Designing an antibody Fv against a DUF2795 protein

The target was a DUF2795 domain-containing protein, or possibly one domain of it, from an Actinomycetes bacterium. The site was a largely helical, acid-rich surface with flanking loops. Nothing was assayed; all structures and effects on binding were computed.

Target sequence: MAIFCNLEIIDAIRGIKFPITKSEILAYINNEDISEASKIALNKLKNREYGSIDEICENVKITCDLEIRNALSEMEFPADKNDIMDYARFRNYSEFVVKSLEDLPDSYIFKSISDICKELS

Starting Fv: VH: QVQLQESGPGLVKPSETLSLTCTVSGGSVSSSRWSWIRQPPGKGLEWIGYITKSRKTFYNPSLKSRVTISVDTAKNQFSLNLNSVTAADTAVYYCARGSAIYLSGYYGGQAMDVWGQGTPVTVSS VL: DIVMTQSPLSLPVTPGEPASMSCRSSQSLVLNFGNSYLDWYLQKPGQSPQLLIYLASNRASGVSDRFSGSGSGTNFTLKISRVEAEDVGVYYCMQRSLESGTFGPGTKVDIK

Here is the predicted structure of the unmutated complex.
């Protein structure tokens, strides 16, 4: 499971005052212009208090959002996890992208970005 | 334990194709990344290329136009073809297994942890 | 393309004494998360290469703790704390920060 927020989540929650609960986070981001995948990920947070942005982001489940799709859009298929990780590593993509991909299964061979996204959900 | 053994002709004529095979025992050719490396007489190691589990190939840019690496799952082997050889291609050829490296759960690429014994190839008339 | 250099190219040693050799790359081998993608291999006389050190400073399985790697970015060092006769051979560094790997020219370690 990835433990790192994407950039749009970080930007959306940058102004939060801590400590904060899940419901207060969701209220805070209600009017923010972030993807549905990011909203779904924040909705999966445990119902508890969070003391920092880092603590929230350690608990956000990675979803297959536009940033990941764009990062992998030129990659040739088929590909296994190591191919995908090497592709991302050699291109120095963001920590969000690389950490999201760490949870992919090792033995599976992916035939498309859709196949990857199914395993990230 | 995985073991690797190179095989092929020791002598190849200039302009012909060098074909080598690496036989994998104690493991499956489908389970790892596989590399070829060569060493000209009295000189250092030169990386040739590798093939991944999903059959992607990556080649040394200086050799890319002449090199093909492939896998034969039925024979549990992988192979190197090098076209249009010259005397500069005289070397000992090694096959090697790539294995994934992890540090603190983070993927760190692959290193060549198992090598064949090497097979000498001479390119001569 | 990354150019790898090693010095010295020839390193005469006395058993029981320490030895040190260096490896340089023409560009940084650091990628995300701070690791340097540099490995060390030893080729003993008449043998195939064997992995000694991976990711600059991590000993491979079964490698003596007399060997240590250090450095980051473009400048790397391999040290042998106390040389033994079995350490004779050629030591190669190799970068794998790109899709295509590159070996250095090697440091040949011989007994004086």
């Amino acid at each position: 499971m990835a433990i790192f927020c994407n950039l749009e989540i970080i930007d959306a929650i940058r102004g939060i005052k801590f400590p904060i609960t899940k419901s207060e986070i969701l209220a805070y981001i209600n009017n923010e212009d972030i993807s549905e995948a990011s909203k779904i990920a924040l909705n999966k947070l445990k119902n508890r208090e969070y003391g920092s942005i880092d603590e929230i982001c350690e608990n956000v489940k990675i979803t297959c959002d536009l940033e990941i799709r764009n990062a992998l859009s030129e990659m040739e298929f088929p590909a296994d996890k190591n191919d995908i990780m090497d592709y991302a590593r050699f291109r120095n993509y963001s920590e969000f992208v690389v950490k999201s991909l760490e949870d992919l299964p090792d033995s599976y061979i992916f035939k498309s970005i859709s196949d990857i996204c199914k395993e990230l959900s | 334990q995985v073991q690797l053994q190179e095989s092929g002709p020791g002598l190849v004529k200039p302009s012909e194709t060098l074909s080598l095979t690496c036989t994998v025992s104690g493991g499956s050719v489908s389970s790892s990344r596989w590399s070829w490396i060569r060493q000209p007489p009295g000189k250092g190691l030169e990386w040739i290329g590798y093939i991944t589990k999903s059959r992607k190939t990556f080649y040394n840019p200086s050799l890319k136009s002449r090199v093909t690496i492939s896998v034969d799952t039925a024979k549990n082997q992988f192979s190197l073809n090098l076209n249009s050889v010259t005397a500069a291609d005289t070397a000992v050829y090694y096959c090697a297994r790539g294995s994934a490296i992890y540090l603190s759960g983070y993927y760190g690429g692959q290193a060549m942890d198992v090598w064949g014994q090497g097979t000498p190839v001479t390119v001569s008339s | 393309d990354i150019v790898m250099t090693q010095s010295p190219l020839s390193l005469p040693v006395t058993p029981g004494e320490p030895a040190s050799m260096s490896c340089r790359s023409s560009q940084s081998l650091v990628l995300n998360f701070g690791n340097s993608y540099l490995d060390w291999y030893l080729q003993k006389p008449g043998q195939s290469p064997q992995l000694l050190i991976y990711l600059a400073s991590n000993r491979a399985s079964g490698v003596s703790d007399r060997f240590s790697g250090s450095g980051s970015g473009t400048n790397f060092t391999l040290k042998i704390s106390r040389v033994e006769a079995e350490d004779v051979g050629v030591y190669y560094c190799m970068q794998r920060s790109l899709e295509s790997g590159t070996f250095g020219p090697g440091t040949k370690v011989d007994i004086k």

Binder residues carry H: or L: for heavy or light chain, numbered sequentially rather than by antibody convention; target residues have no prefix. Initially, the heavy chain faced D80, D83 and D86, while the light chain lay over R89 through K99. Each round was built on, and compared with, the best design so far, called the working design.

Round 1. With H:G108Y and L:L98K, the predicted association was favored over the starting design. In CDR-H3, the tyrosine packed against R89, where glycine had made no steady contact. L:K98, like the leucine, only grazed F90. Nearby, the H:Y107 backbone gained a hydrogen bond to R89, and L:R96 no longer pressed its like charge close to that arginine. Both substitutions were kept, though their contributions could not be separated.

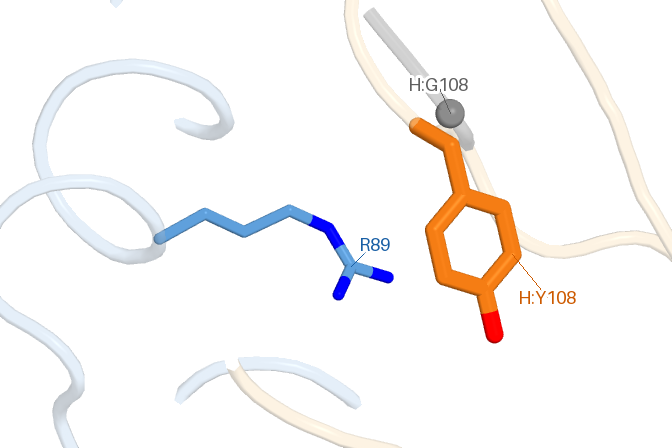
H:G108Y beside target R89, with the old side chain gray, the new one orange and target residues blue. Here and below, any dashes link polar atoms that lie close in one sampled model; the description keeps to bonds found in a majority of the models.

Round 2. In the H:K53R, H:G109Q variant, the modelled interaction was greatly weakened. H:K53, in CDR-H2, had formed a salt bridge with D80, and H:G109 had brushed D86. Arginine preserved the charge, so added bulk at either position may have mattered, but the variant could not be placed reliably.

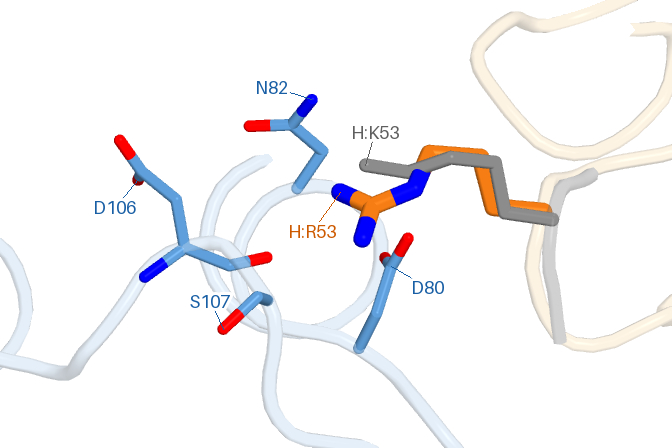
H:K53R overlaid on the earlier pose, with target D80, N82, D106 and S107.

Round 3. With H:K56I, H:A100N and L:K98M in place, the binder was predicted to bind worse. Isoleucine still touched D83 but lost the lysine's packing on A79 and its hydrogen bond to the E76 backbone, which an aliphatic side chain cannot make. H:N100 gained a hydrogen bond to N82, evidently not enough, and L:M98 remained marginal.

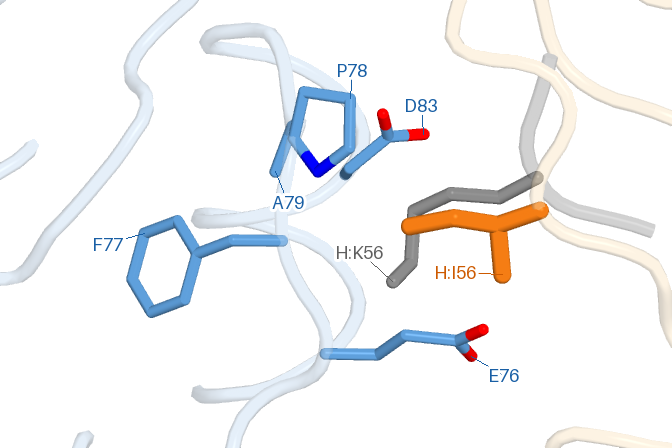
H:K56I with target E76, P78, A79 and D83.

Round 4. Grafting L:Y37D and L:S97P onto the working design loosened its predicted grip. The aspartate turned a glancing CDR-L1 contact with R89 into a salt bridge, while proline, like serine, hardly met F90. However, H:Y108 lost its packing on R89, H:Y107 its backbone hydrogen bond there, and H:K53 its bridge to D80. The new charge pair may have cost more than it supplied.

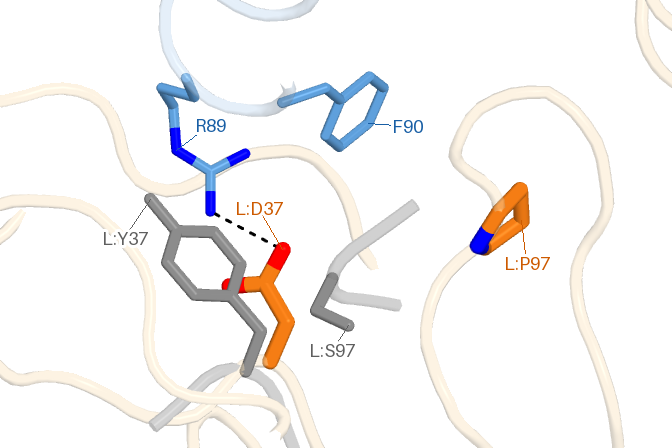
L:Y37D and L:S97P with target R89 and F90.

Round 5. Engineering in H:K53Q and L:S36N gave the target a looser predicted partner. Neutral glutamine only skimmed D80, and position L:36 made no steady contact either way. Losing the lysine was the likelier cause, though this was not isolated.

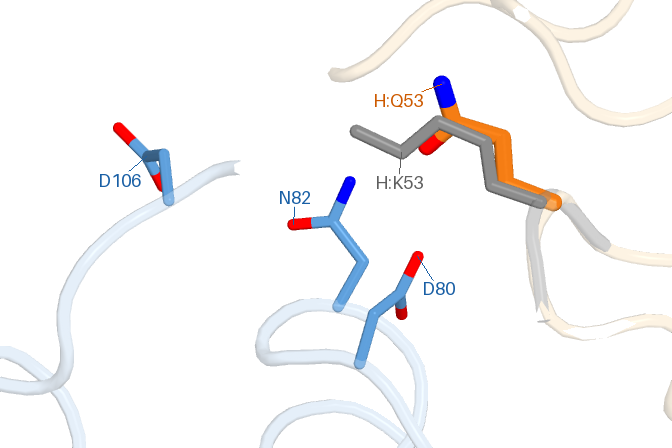
H:K53Q with target D80, N82 and D106.

Round 6. The H:R33L, H:K53L, L:N32D variant lost much predicted affinity. No trustworthy pose emerged. The leucines removed the charges that had paired with D86 and D80. L:N32 had hydrogen-bonded to N92 and the Y93 backbone, and aspartate lacks its side-chain donor. Any of these could have contributed.

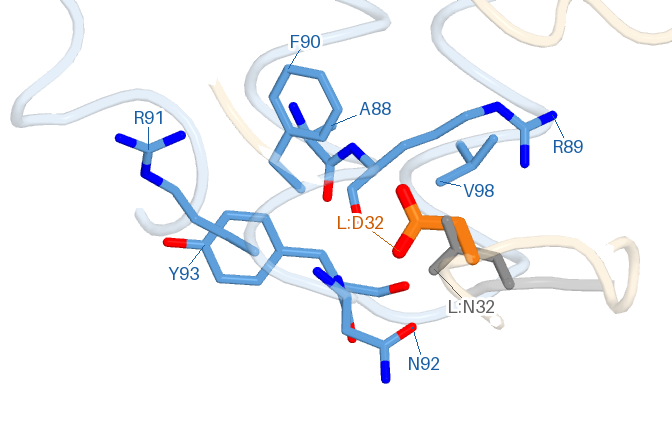
L:N32D overlaid on the earlier pose, with target R89, N92 and Y93.

Round 7. For the binder carrying H:S54A, the computed association was favored over the working design. Serine had touched A79 and hydrogen-bonded to D83. Alanine packed against A79, D80 and I109, and its backbone bonded to D80. H:K53 exchanged its D80 salt bridge for a backbone hydrogen bond, and H:R33 gained a bridge to D83. A small apolar residue apparently let CDR-H2 seat better, and it was carried forward.

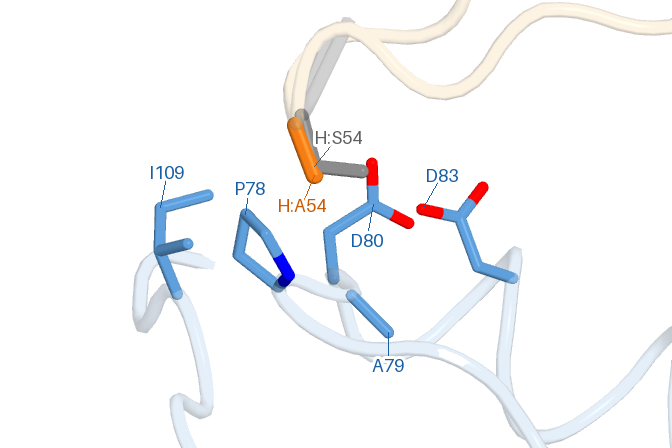
H:S54A with target A79, D80, D83 and I109.

Round 8. In the H:A54H, H:Y107T variant, the predicted interaction was severely weakened. Histidine put a ring where a methyl had fitted. Threonine removed the ring that lay across N82, M85 and D86 and hydrogen-bonded to D86. Without a dependable pose, crowding and lost packing both remained possible explanations.

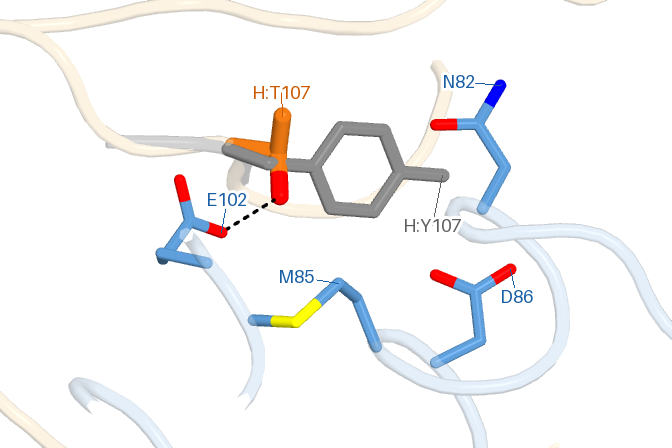
H:Y107T with target N82, M85, D86 and E102.

Round 9. With H:T52L, H:A54T and L:S97A, the binder was expected to bind far worse. Leucine touched D83 but lost threonine's hydrogen bond to it. H:T54 bonded to D83 instead, yet gave up the alanine's contacts with D80 and I109. L:A97 stayed peripheral. The H:K53 salt bridge returned at the expense of its backbone bond, suggesting that larger side chains had unseated CDR-H2.

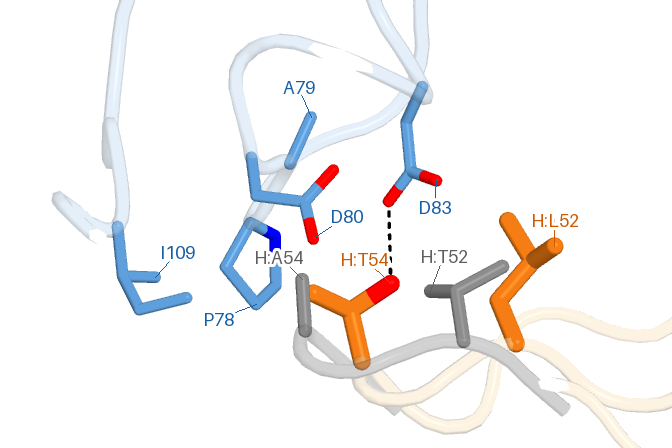
H:A54T and H:T52L with target A79, D80, D83 and I109.

Round 10. Grafting on H:K53N, H:G105K and L:E99L greatly loosened the modelled grip. Leucine could not replace the glutamate's salt bridge to R91, asparagine shortened a side chain that had rested on D80, and lysine added bulk near E102. The pose was too uncertain to apportion the loss.

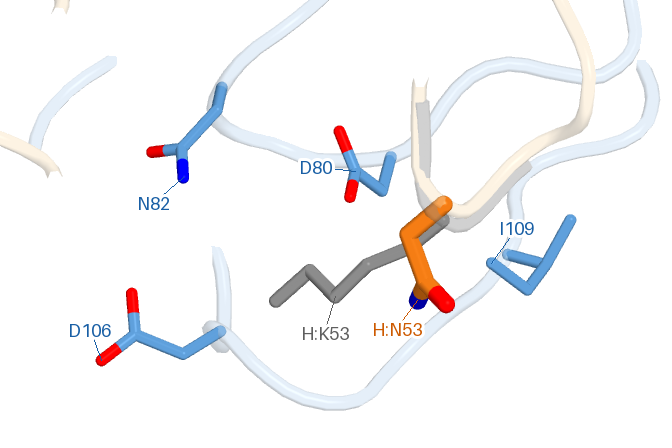
H:K53N with target D80, N82, D106 and I109.

Round 11. With L:Y37T engineered in, the binder became a looser partner in the prediction. Tyrosine had only brushed R89, and threonine made no steady contact. So small a change explained little; the ring may have supported neighboring loops.

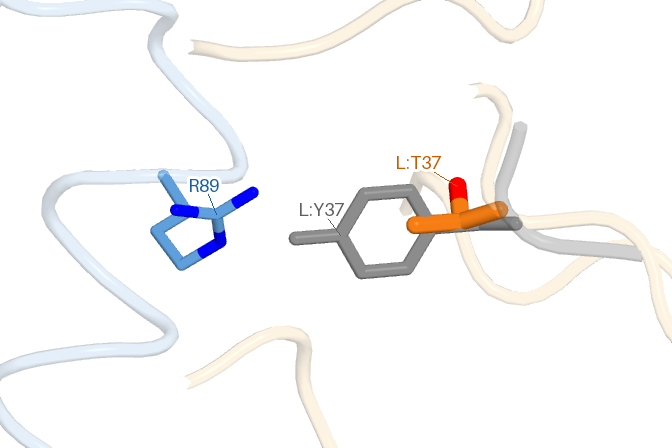
L:Y37T with target R89.

Round 12. The H:A54D variant lost a great deal of predicted affinity. Aspartate kept the A79 contact but lost I109 and placed a negative charge close to D80 and D83. Meanwhile, D83 lost its salt bridge from H:R33 and its hydrogen bond from H:T52. Repulsion within this acidic patch was the likely cause.

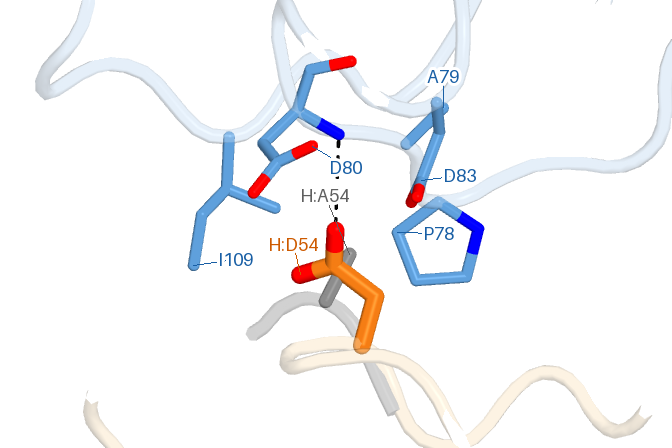
H:A54D with target A79, D80, D83 and I109.

Round 13. For the binder carrying H:Y108R, the predicted association was about on par with the working design. Arginine scarcely touched R89, and H:Y107 lost its backbone bond there, but L:Y37 now packed against R89, perhaps compensating. The tyrosine at H:108 thus seemed replaceable, although it was retained.

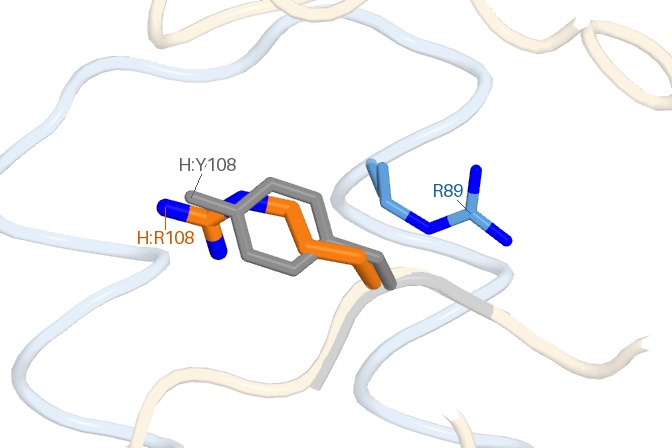
H:Y108R with target R89.

Round 14. In the H:Y108E, L:N32L variant, the computed interaction was weakened. Glutamate replaced packing on R89 with a salt bridge. Leucine packed on E95 and V98 and made a backbone bond to R89, but lost the asparagine's hydrogen bonds to N92 and the Y93 backbone. As in round 4, a new bridge to R89 came with no net gain.

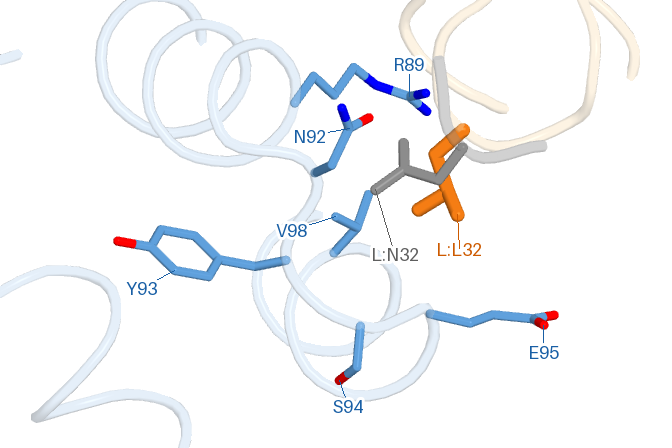
L:N32L with target R89, N92, Y93, E95 and V98.

Round 15. With H:Y102D and H:Y107Q in place, the binder was predicted to bind much worse. It had no reliable pose. Both substitutions removed CDR-H3 rings: H:Y107 had made extensive contacts around D86, whereas H:Y102 had merely grazed N82 and D106. Their effects could not be separated here.

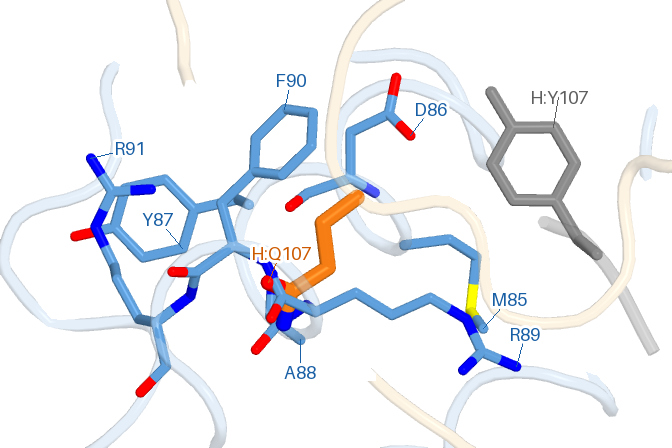
H:Y107Q overlaid on the earlier pose, with target M85, D86 and R89.

Round 16. Grafting H:T52S, L:F33L and L:K98R onto the working design improved its predicted grip. Serine kept the hydrogen bond to D83 while shedding threonine's packing. Leucine kept the phenylalanine's contacts with R89, E95 and V98 but not K99, and L:R98 hardly touched F90. L:N32 gained packing on R89 and a bond to the A88 backbone, and L:Y37 hydrogen-bonded to R89. The smaller side chains may have let their neighbors settle. All three were kept, none individually credited.

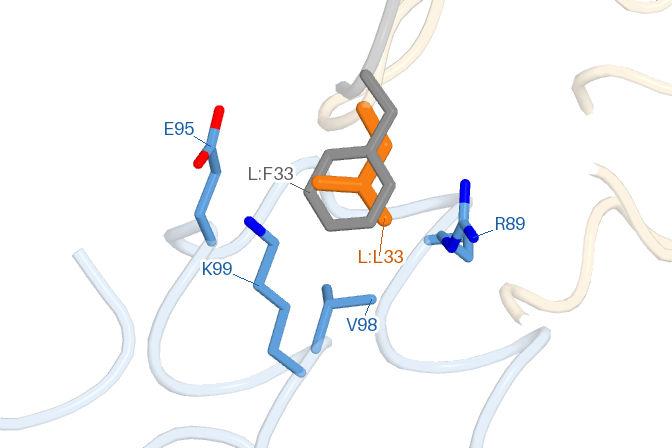
L:F33L with target R89, E95, V98 and K99.

Round 17. With H:Y102D alone engineered in, the binder was a far looser predicted partner. No credible pose was found, although the tyrosine had only skirted N82, E102 and D106. A carboxylate may have been repelled by those acids, or the ring may have shaped CDR-H3. This substitution could by itself have accounted for round 15.

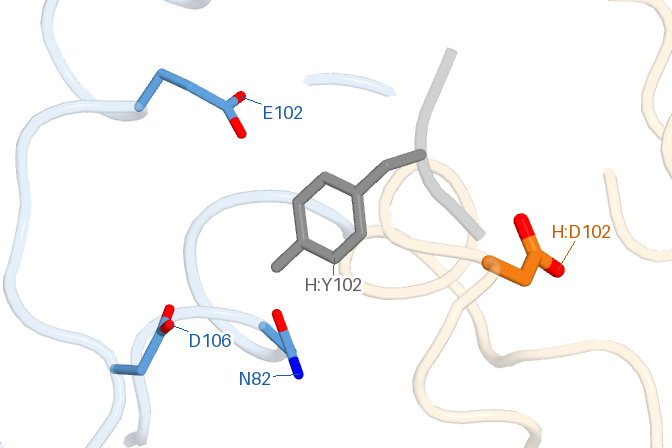
H:Y102D overlaid on the earlier pose, with target N82, E102 and D106.

The best design came from round 16 and differed from the start by H:T52S, H:S54A, H:G108Y, L:F33L and L:L98R. It was predicted to bind far better than the starting Fv, with a confidently modelled interface.

Final Fv: VH: QVQLQESGPGLVKPSETLSLTCTVSGGSVSSSRWSWIRQPPGKGLEWIGYISKARKTFYNPSLKSRVTISVDTAKNQFSLNLNSVTAADTAVYYCARGSAIYLSGYYYGQAMDVWGQGTPVTVSS VL: DIVMTQSPLSLPVTPGEPASMSCRSSQSLVLNLGNSYLDWYLQKPGQSPQLLIYLASNRASGVSDRFSGSGSGTNFTLKISRVEAEDVGVYYCMQRSRESGTFGPGTKVDIK

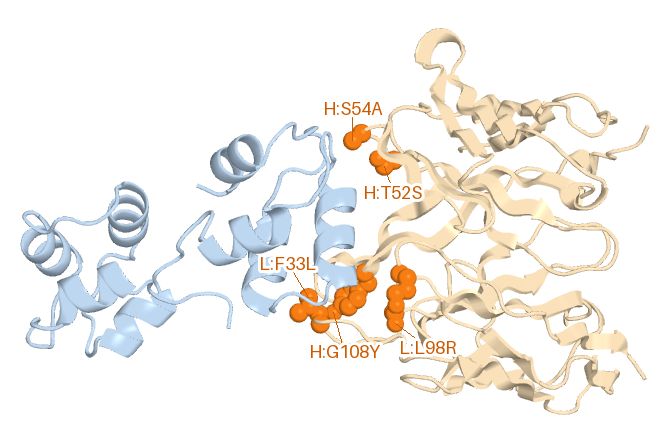
The final complex, with the target pale blue, the binder pale orange and side chains that differ from the start as orange spheres.

Against the acidic stretch from D80 to D86, the predictions favored arginine at H:33, lysines at H:53 and H:56, a small hydroxyl at H:52, and alanine at H:54 against A79 and I109. In CDR-H3, they favored tyrosine at H:107 across N82, M85 and D86, while H:108 accepted tyrosine or arginine. Around R89, they favored packing and neutral hydrogen bonds from leucines at L:31 and L:33, asparagine at L:32 and tyrosine at L:37, with L:E99 pairing with R91. Many of these preferences rested on modelled contacts or combined substitutions.

The clearest things to avoid were aspartate at H:54 or H:102 and trimming L:Y37 to threonine, each disfavored on its own. Variants with larger residues at H:54, or with acids facing R89, were also predicted to bind worse, though always alongside other changes.